# Mutating a minibinder against a Rhodobacterales DUF3572 protein

Our target was a DUF3572 domain-containing protein from Rhodobacterales, possibly just one domain of it.

Target sequence: MKNKEYAEVKALEALNWLSKNPDRLADFLHLNGASISDIFERSKDPEFLVFIIEYCLSSDEIAIECSYALSIKPEELMEILSLLPGGDSYNWT

Starting design, a 68-residue helical minibinder: SRVRELFRRAPHLFPSLLAGLAHAYLEEAERRGESLEAAFERFRREAYNGFGGKEDVDRIEREIRRAL

Folding the sequences together gives this model.
Amino acid sequence: MKNKEYAEVKALEALNWLSKNPDRLADFLHLNGASISDIFERSKDPEFLVFIIEYCLSSDEIAIECSYALSIKPEELMEILSLLPGGDSYNWT
Amino acid sequence: SRVRELFRRAPHLFPSLLAGLAHAYLEEAERRGESLEAAFERFRREAYNGFGGKEDVDRIEREIRRAL
Repeated sequence: MKNKEYAEVKALEALNWLSKNPDRLADFLHLNGASISDIFERSKDPEFLVFIIEYCLSSDEIAIECSYALSIKPEELMEILSLLPGGDSYNWT
Repeated sequence: SRVRELFRRAPHLFPSLLAGLAHAYLEEAERRGESLEAAFERFRREAYNGFGGKEDVDRIEREIRRAL
């Protein structure tokens, strides 16, 4: 039942979670060289949703926190990433 | 826009995210020593151009101001 639309909705849920966690949101923005206004402008860009999920996967602690907020298991974040546009292309890191 | 299409599938996220981003501008203003009015002005400007309708954005701002 999981598809691209499911993954995009989950990425928006992750963004919502970040918006409620000032320290995590600031960290995400700093790492990506972005501002809050970029969220409004770049939300149309599928690569932006990928950056959100990649941030959540950047450490075990963040992955656990994010997945808890999304009511999913941490390993499901990798599945979500693979379903997002651009999330599976030459993604051998 | 694509964001509006996604919010159609999860309509509860739109006001929640908009409120969270408004609060993010307030937190940023506090860190920079800027006024709350400057924060709200940035929120309105960006949200009107981004994915909020004017009514939704103004409503969220009013709710936040009332809680301050």

The site was largely helical, running along target residues Glu5 to Leu25 and Ser35 to Leu49. All structures and outcomes here were model predictions, and experiments might tell a different story. Each variant was made from, and compared with, the best design so far, the current lead.

## Leu13 to Glu and Phe51 to Leu

We began with binder Leu13 to Glu and Phe51 to Leu, and computed binding fell sharply. Leu13 had rested against target Leu12, Glu13 and Asn16, and Phe51 against target Phe40 and Ser43. The variant could not be placed reliably. A new acid beside target Glu13 may have been repelled, but the mutations were not tested separately.

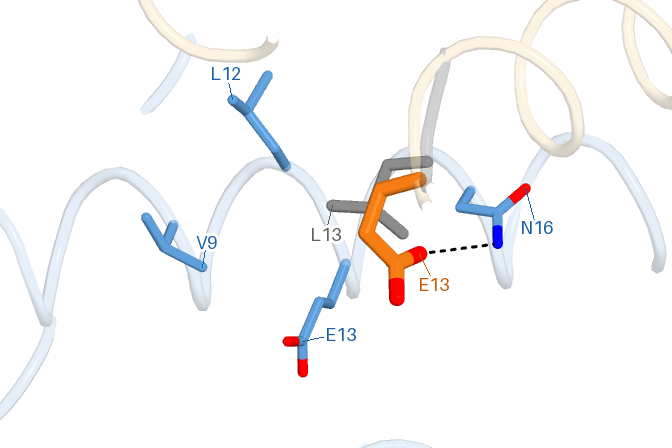
Leu13 to Glu near target Leu12, Glu13 and Asn16, with the old side chain gray, the new one orange and target residues blue. Here and below, any dashes link polar atoms that lie close in one sampled model; the discussion ignores those that don't recur across predictions.

## Leu21 to Met

Changing Leu21 to Met, in the binder's second helix, weakened the modelled interaction. Leucine had lain against target Ile39 and Phe40, and methionine also reached Ile36. The extra reach did not pay, perhaps because a compact, branched side chain fitted this hydrophobic patch better.

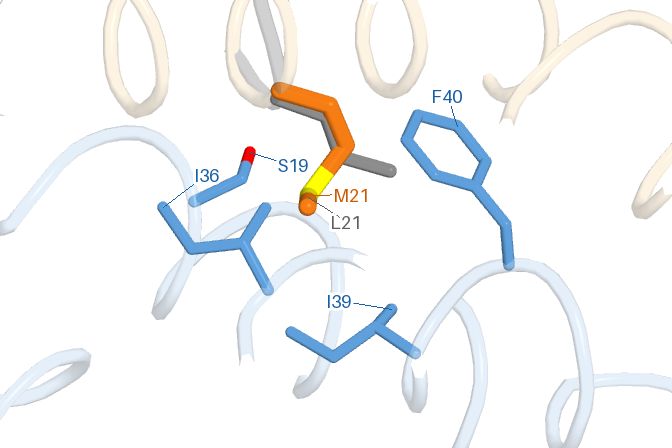
Leu21 to Met beside target Ile36, Ile39 and Phe40.

## Leu18 to Ile and Phe51 to Tyr

With Leu18 to Ile and Phe51 to Tyr, the modelled interface deteriorated badly. Leu18 had pressed against target Phe40, which isoleucine only grazed. Tyr51 kept its contact with that ring and hydrogen-bonded to target Ser43. Looser packing was a plausible cause, though either mutation could have contributed.

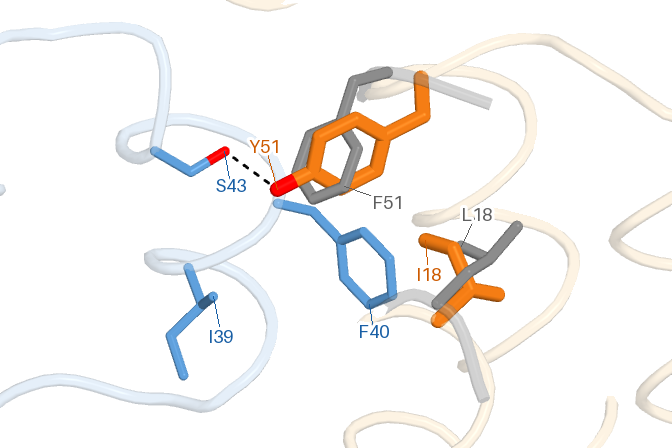
Leu18 to Ile and Phe51 to Tyr around target Phe40 and Ser43.

## Phe7 to Gly and Phe51 to Tyr

Pairing Phe7 to Gly with Phe51 to Tyr was predicted to be harmful. Tyr51 again bonded to target Ser43, but glycine gave up the first-helix contact with target Leu12. Glycine also tends to destabilize helices, a possible further cost.

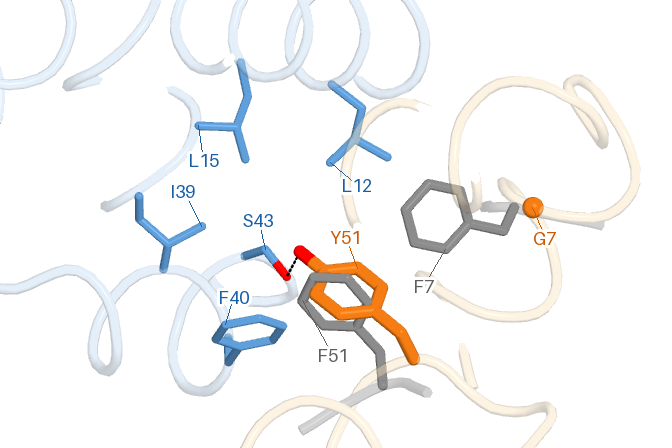
Phe7 to Gly and Phe51 to Tyr with target Leu12, Phe40 and Ser43.

## Glu46 to Asp

Glu46 to Asp, in the third helix, raised computed binding. Both acids touched target Ser37 and Phe40, but the shorter one no longer sat close to target Glu41, which may have eased repulsion. Binder Leu21 also gained contact with target Ser19. This variant became the current lead.

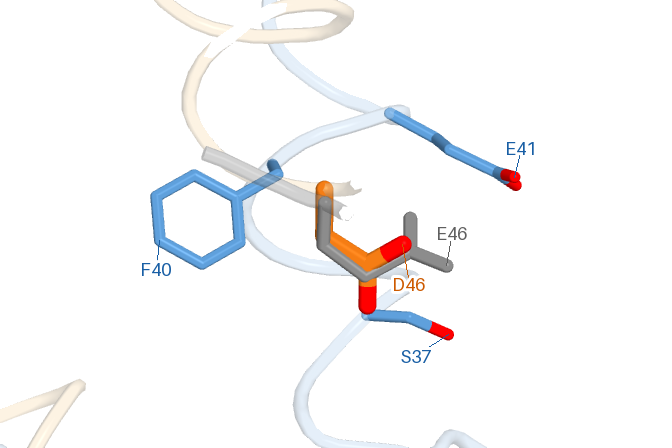
Glu46 to Asp near target Ser37, Phe40 and Glu41.

## Ala19 to Gln and Gly50 to Ala

The modelled interaction got weaker with Ala19 to Gln and Gly50 to Ala. Binder position 19 only brushed target Lys20 either way, while Ala50 met target Phe40 more fully than glycine had. However, binder Tyr25 lost its hydrogen bond to the backbone of target Ser37, and Phe51 left target Ser43, suggesting a shifted fit.

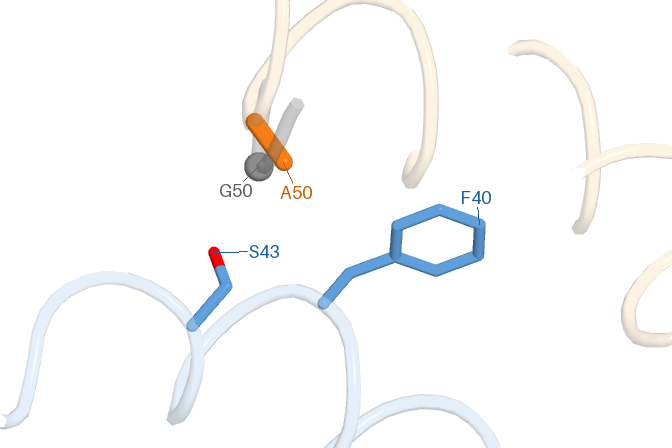
Gly50 to Ala beside target Phe40 and Ser43.

## Leu36 to Tyr

Leu36 to Tyr was predicted to be harmless, leaving computed binding about level. Neither residue at this third-helix position made lasting contact with the target, which probably explained the tolerance. Binder Ala24 lost touch with target Ile36, and the mutation was not kept.

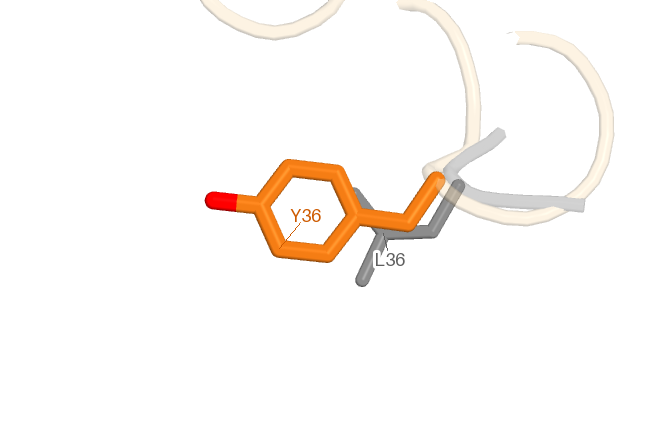
Leu36 to Tyr, with no target residue close enough to be drawn.

## Ala10 to Asn

Computed binding went down when Ala10, in the loop after the binder's first helix, became Asn. Alanine had skimmed target Val9, and asparagine sat more firmly against it. That added contact did not explain the decline.

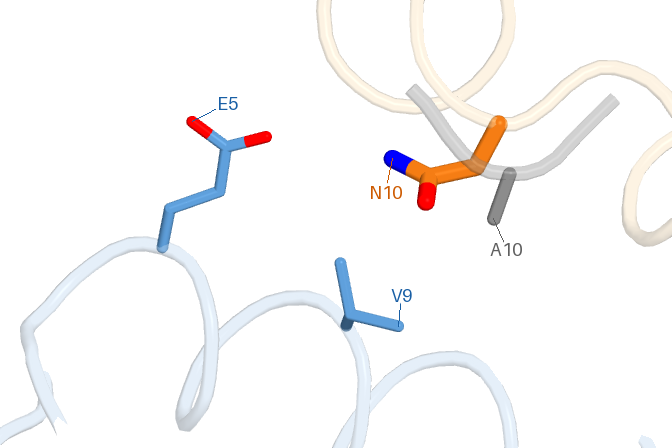
Ala10 to Asn near target Glu5 and Val9.

## Leu17 to Gln

Leu17 to Gln made the modelled interaction much weaker. Leucine had nestled against target Leu15, with a backbone hydrogen bond to target Asn16. Glutamine merely leaned on Asn16, and several first-helix contacts vanished, including the salt bridge from binder Arg2 to target Glu8. A polar amide was probably a poor substitute for a hydrophobic anchor.

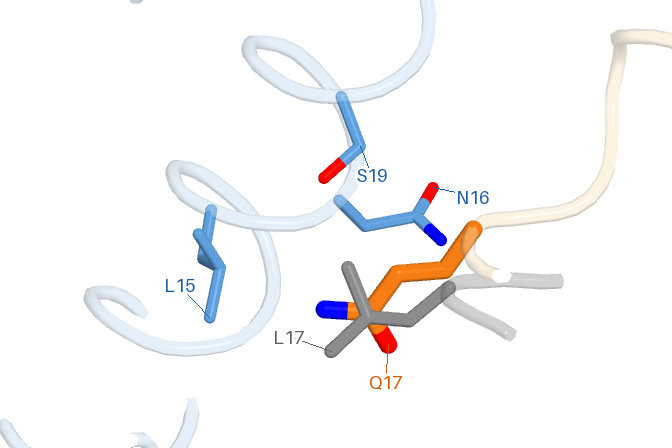
Gly-free close-up aside, the view shows Leu17 to Gln beside target Leu15, Asn16 and Ser19.

## Gly20 to Ser

The modelled interface deteriorated with Gly20 to Ser. Glycine had lightly touched target Ser19 and Lys20, and serine added a hydrogen bond to Ser19. But binder Ser16 lost its backbone bond to target Lys20, while Arg2 and Tyr25 lost polar links too. Even a small side chain may have crowded this close approach.

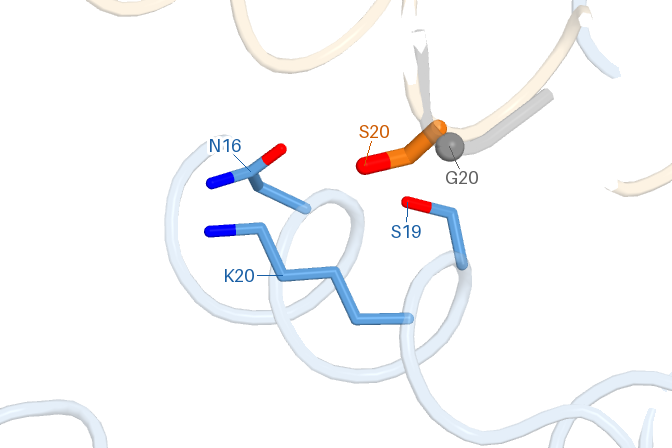
Gly20 to Ser facing target Asn16, Ser19 and Lys20.

## Asp46 to Thr

Asp46 to Thr was predicted to be very harmful. Threonine still touched target Ser37 and Phe40, but binder Tyr25 came away from Phe40. Threonine is uncharged, so avoiding repulsion could not be the whole story here. Its branching near the backbone may have disturbed the helix or its neighbours.

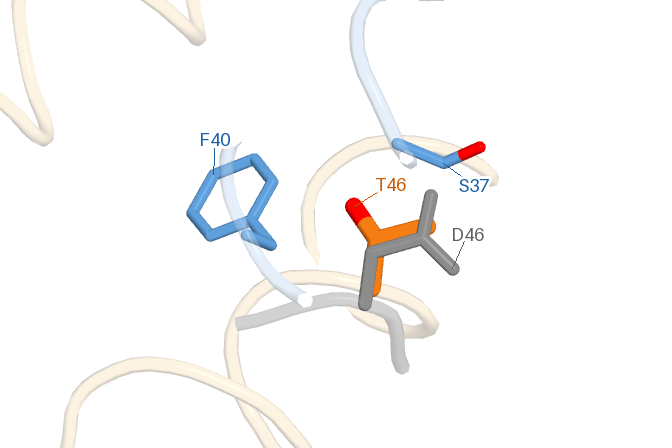
Asp46 to Thr beside target Ser37 and Phe40.

## Leu6 to Tyr and Phe51 to His

Computed binding dropped steeply with Leu6 to Tyr and Phe51 to His. Leu6 had contacted target Glu8 and Leu12. Tyrosine kept Leu12 and stretched to target Ser43, Lys44 and Leu49, bonding to the Ser43 backbone. Meanwhile, His51 lost its hold on the target, and binder Arg9 replaced Arg2 as the partner of target Glu8. The interface seemed to have rearranged unfavorably.

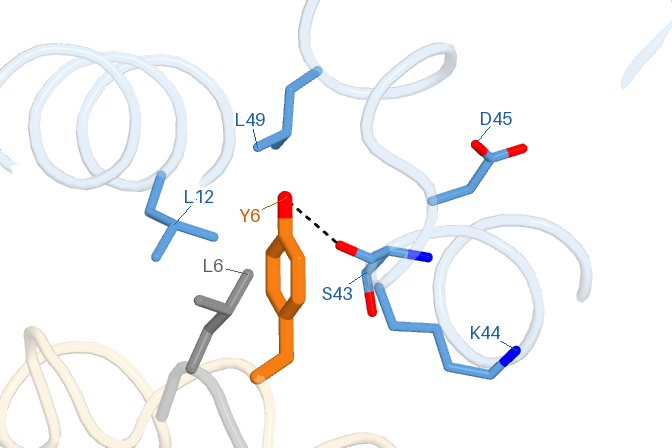
Leu6 to Tyr near target Leu12, Ser43, Lys44 and Leu49, with the old binder laid onto the new pose.

## Arg9 to Ser and Ala47 to Glu

Combining Arg9 to Ser with Ala47 to Glu greatly weakened the modelled interaction. Arg9 had formed a salt bridge with target Glu5, and Ala47 had sat against target Phe40. No dependable pose emerged. Either removing the charge pair or pushing an acid against the ring could have been responsible.

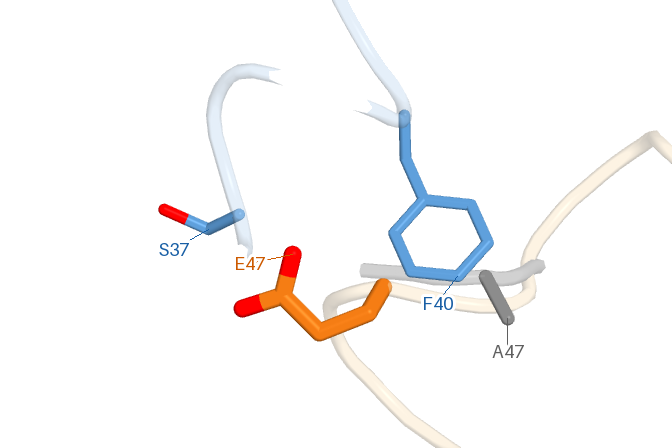
Ala47 to Glu beside target Ser37 and Phe40.

## Leu6 to Asn and Phe51 to Ile

Leu6 to Asn with Phe51 to Ile lowered computed binding. Asn6 kept the contacts with target Glu8 and Leu12 and added a hydrogen bond to Glu8. Ile51 retained target Phe40 but not Ser43. The new bond may not have repaid the loss of nonpolar surface.

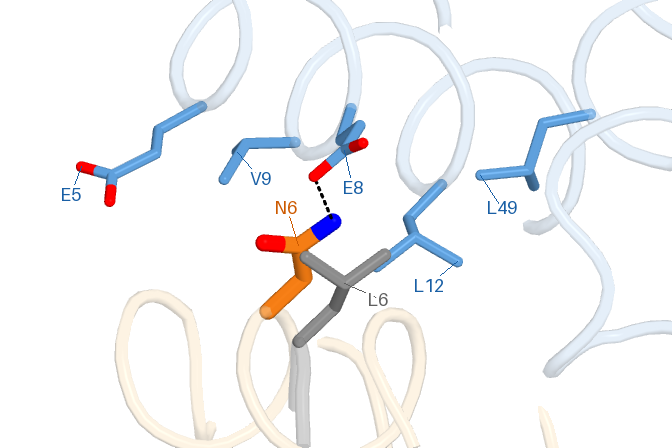
Leu6 to Asn near target Glu8 and Leu12.

## Leu21 to Lys

For Leu21 to Lys, the prediction was strongly harmful. Leucine had been tucked against target Ser19, Ile39 and Phe40, whereas the lysine variant found no convincing placement. Burying a charge there was probably costly.

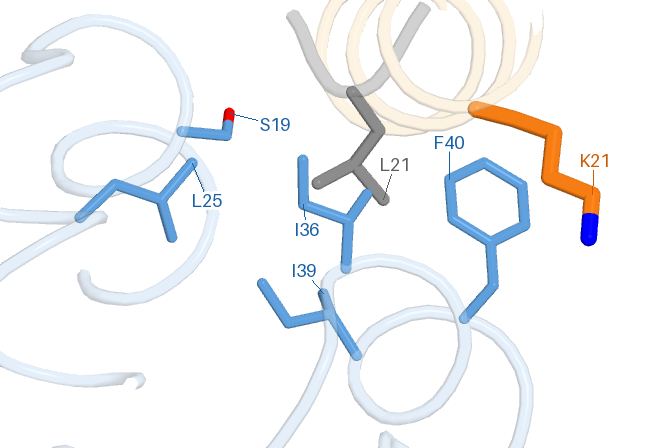
Leu21 to Lys among target Ser19, Ile39 and Phe40.

## Leu21 to Glu and Asp46 to Tyr

The modelled interface deteriorated severely with Leu21 to Glu and Asp46 to Tyr. Both original residues had touched target Phe40, and the variant's pose was too uncertain to read. A buried charge was again a suspect, as was the bulk of tyrosine.

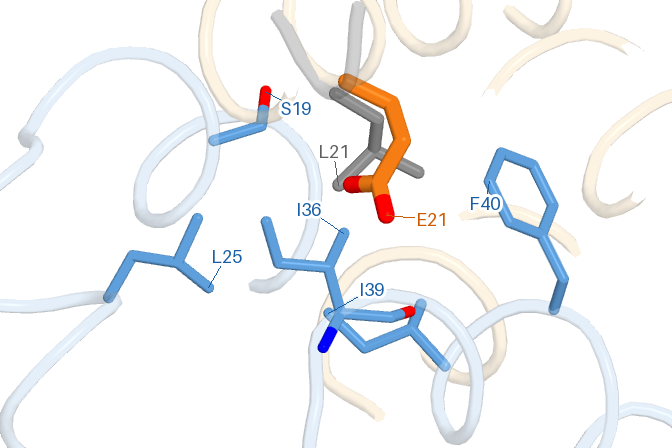
Leu21 to Glu near target Ser19, Ile39 and Phe40, with the variant laid onto the earlier design's pose.

## Leu21 to Gln

Leu21 to Gln sent computed binding far down. Again no trustworthy pose replaced leucine's fit against target Ser19, Ile39 and Phe40. Since glutamine is neutral, polarity itself appeared unwelcome, consistent with the milder penalty for methionine.

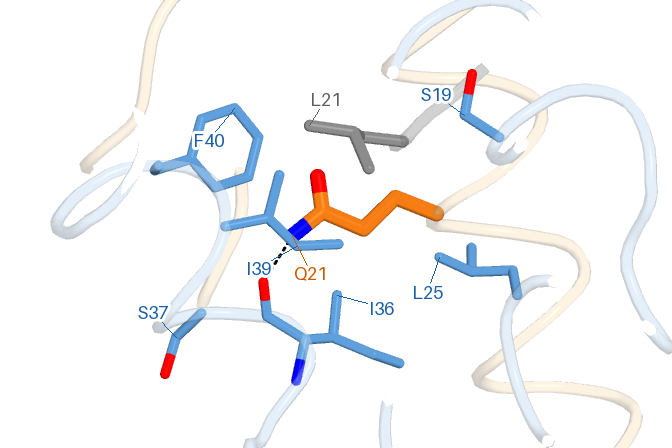
Leu21 to Gln among target Ser19, Ile36, Ile39 and Phe40.

## Ser16 to Ala and Ala47 to Phe

Together, Ser16 to Ala and Ala47 to Phe left the modelled interaction far weaker. Serine's hydrogen bonds to target Asn16 and Lys20 disappeared, and alanine only grazed Asn16. Phe47 spread beyond target Phe40 to Ile36 and Ser37, while binder Phe7, Phe14 and Leu17 newly met Phe40. Both lost bonds and a displaced fit were possible causes.

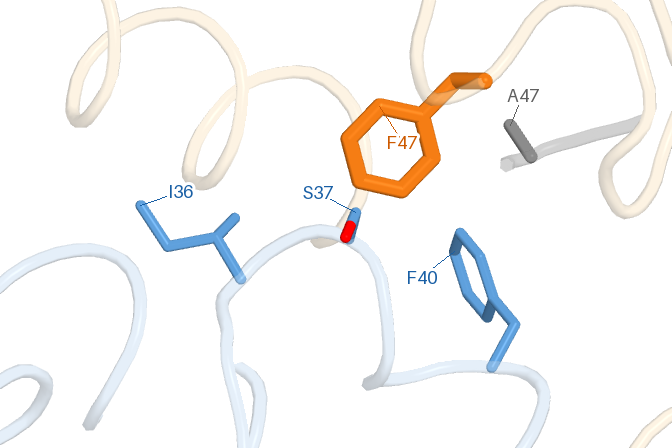
Ala47 to Phe beside target Ile36, Ser37 and Phe40.

## Phe7 to Leu and Ala10 to Asn

With Phe7 to Leu and Ala10 to Asn, the modelled interface improved. Leu7 preserved the contact with target Leu12, and Asn10 again settled on target Val9. Binder Arg2 gained a salt bridge with target Glu5 and Val3 reached target Leu12, although Tyr25 and Asp46 lost links to target Ser37.

Asn10 alone had lowered computed binding, so Leu7 made the difference in this pairing, perhaps by letting the first helix seat better. Both mutations were kept.

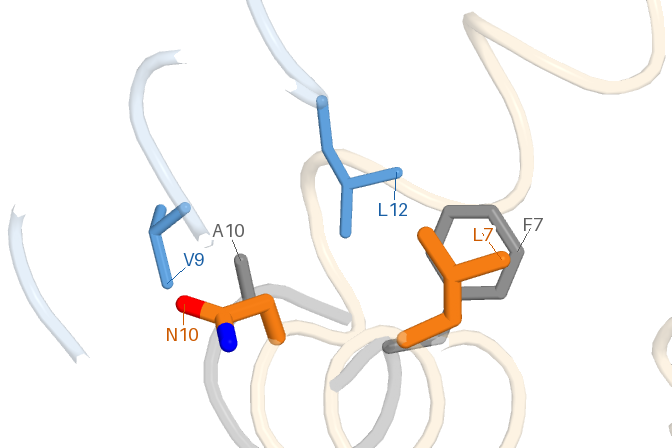
Phe7 to Leu and Ala10 to Asn beside target Val9 and Leu12.

## What this target wants from a binder

The best design carried Phe7 to Leu, Ala10 to Asn and Glu46 to Asp. Its interface was confidently modelled, and its computed binding was far above that of the start.

Final design: SRVRELLRRNPHLFPSLLAGLAHAYLEEAERRGESLEAAFERFRRDAYNGFGGKEDVDRIEREIRRAL

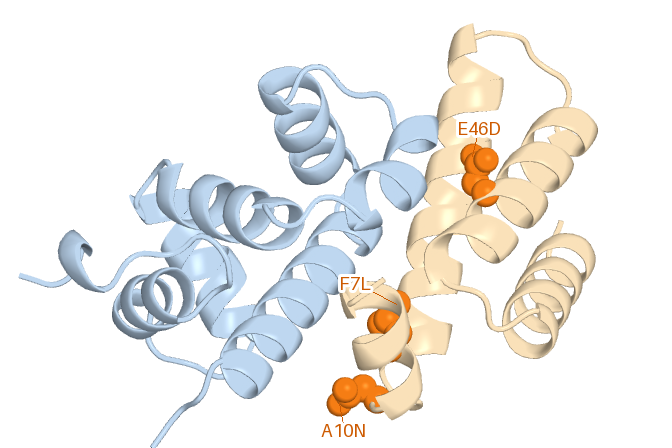
The whole final complex, with the target pale blue, the binder pale orange and side chains that differ from the start as orange spheres.

The predictions favored hydrophobic cover on two target patches. Binder Val3, Leu6, Leu7 and Leu13 gathered around target Leu12, with Leu17 nearby on target Leu15. Binder Leu18, Leu21, Tyr25, Phe43, Ala47 and Phe51 surrounded target Phe40. The clearest preferences were for leucine at binder positions 17 and 21.

Polar residues in the favored design had matching partners: binder Arg2 and Arg9 faced the acidic target Glu5 and Glu8 region, and binder Ser16 bonded to target Asn16 and Lys20. The predictions also preferred glycine at binder position 20 and aspartate at 46.

They argued against polar side chains at binder positions 17 and 21 and, less certainly, against replacing Phe51 or enlarging Ala47, which were only changed alongside other residues. An added contact or hydrogen bond was often not enough to raise computed binding, especially when existing ones were lost.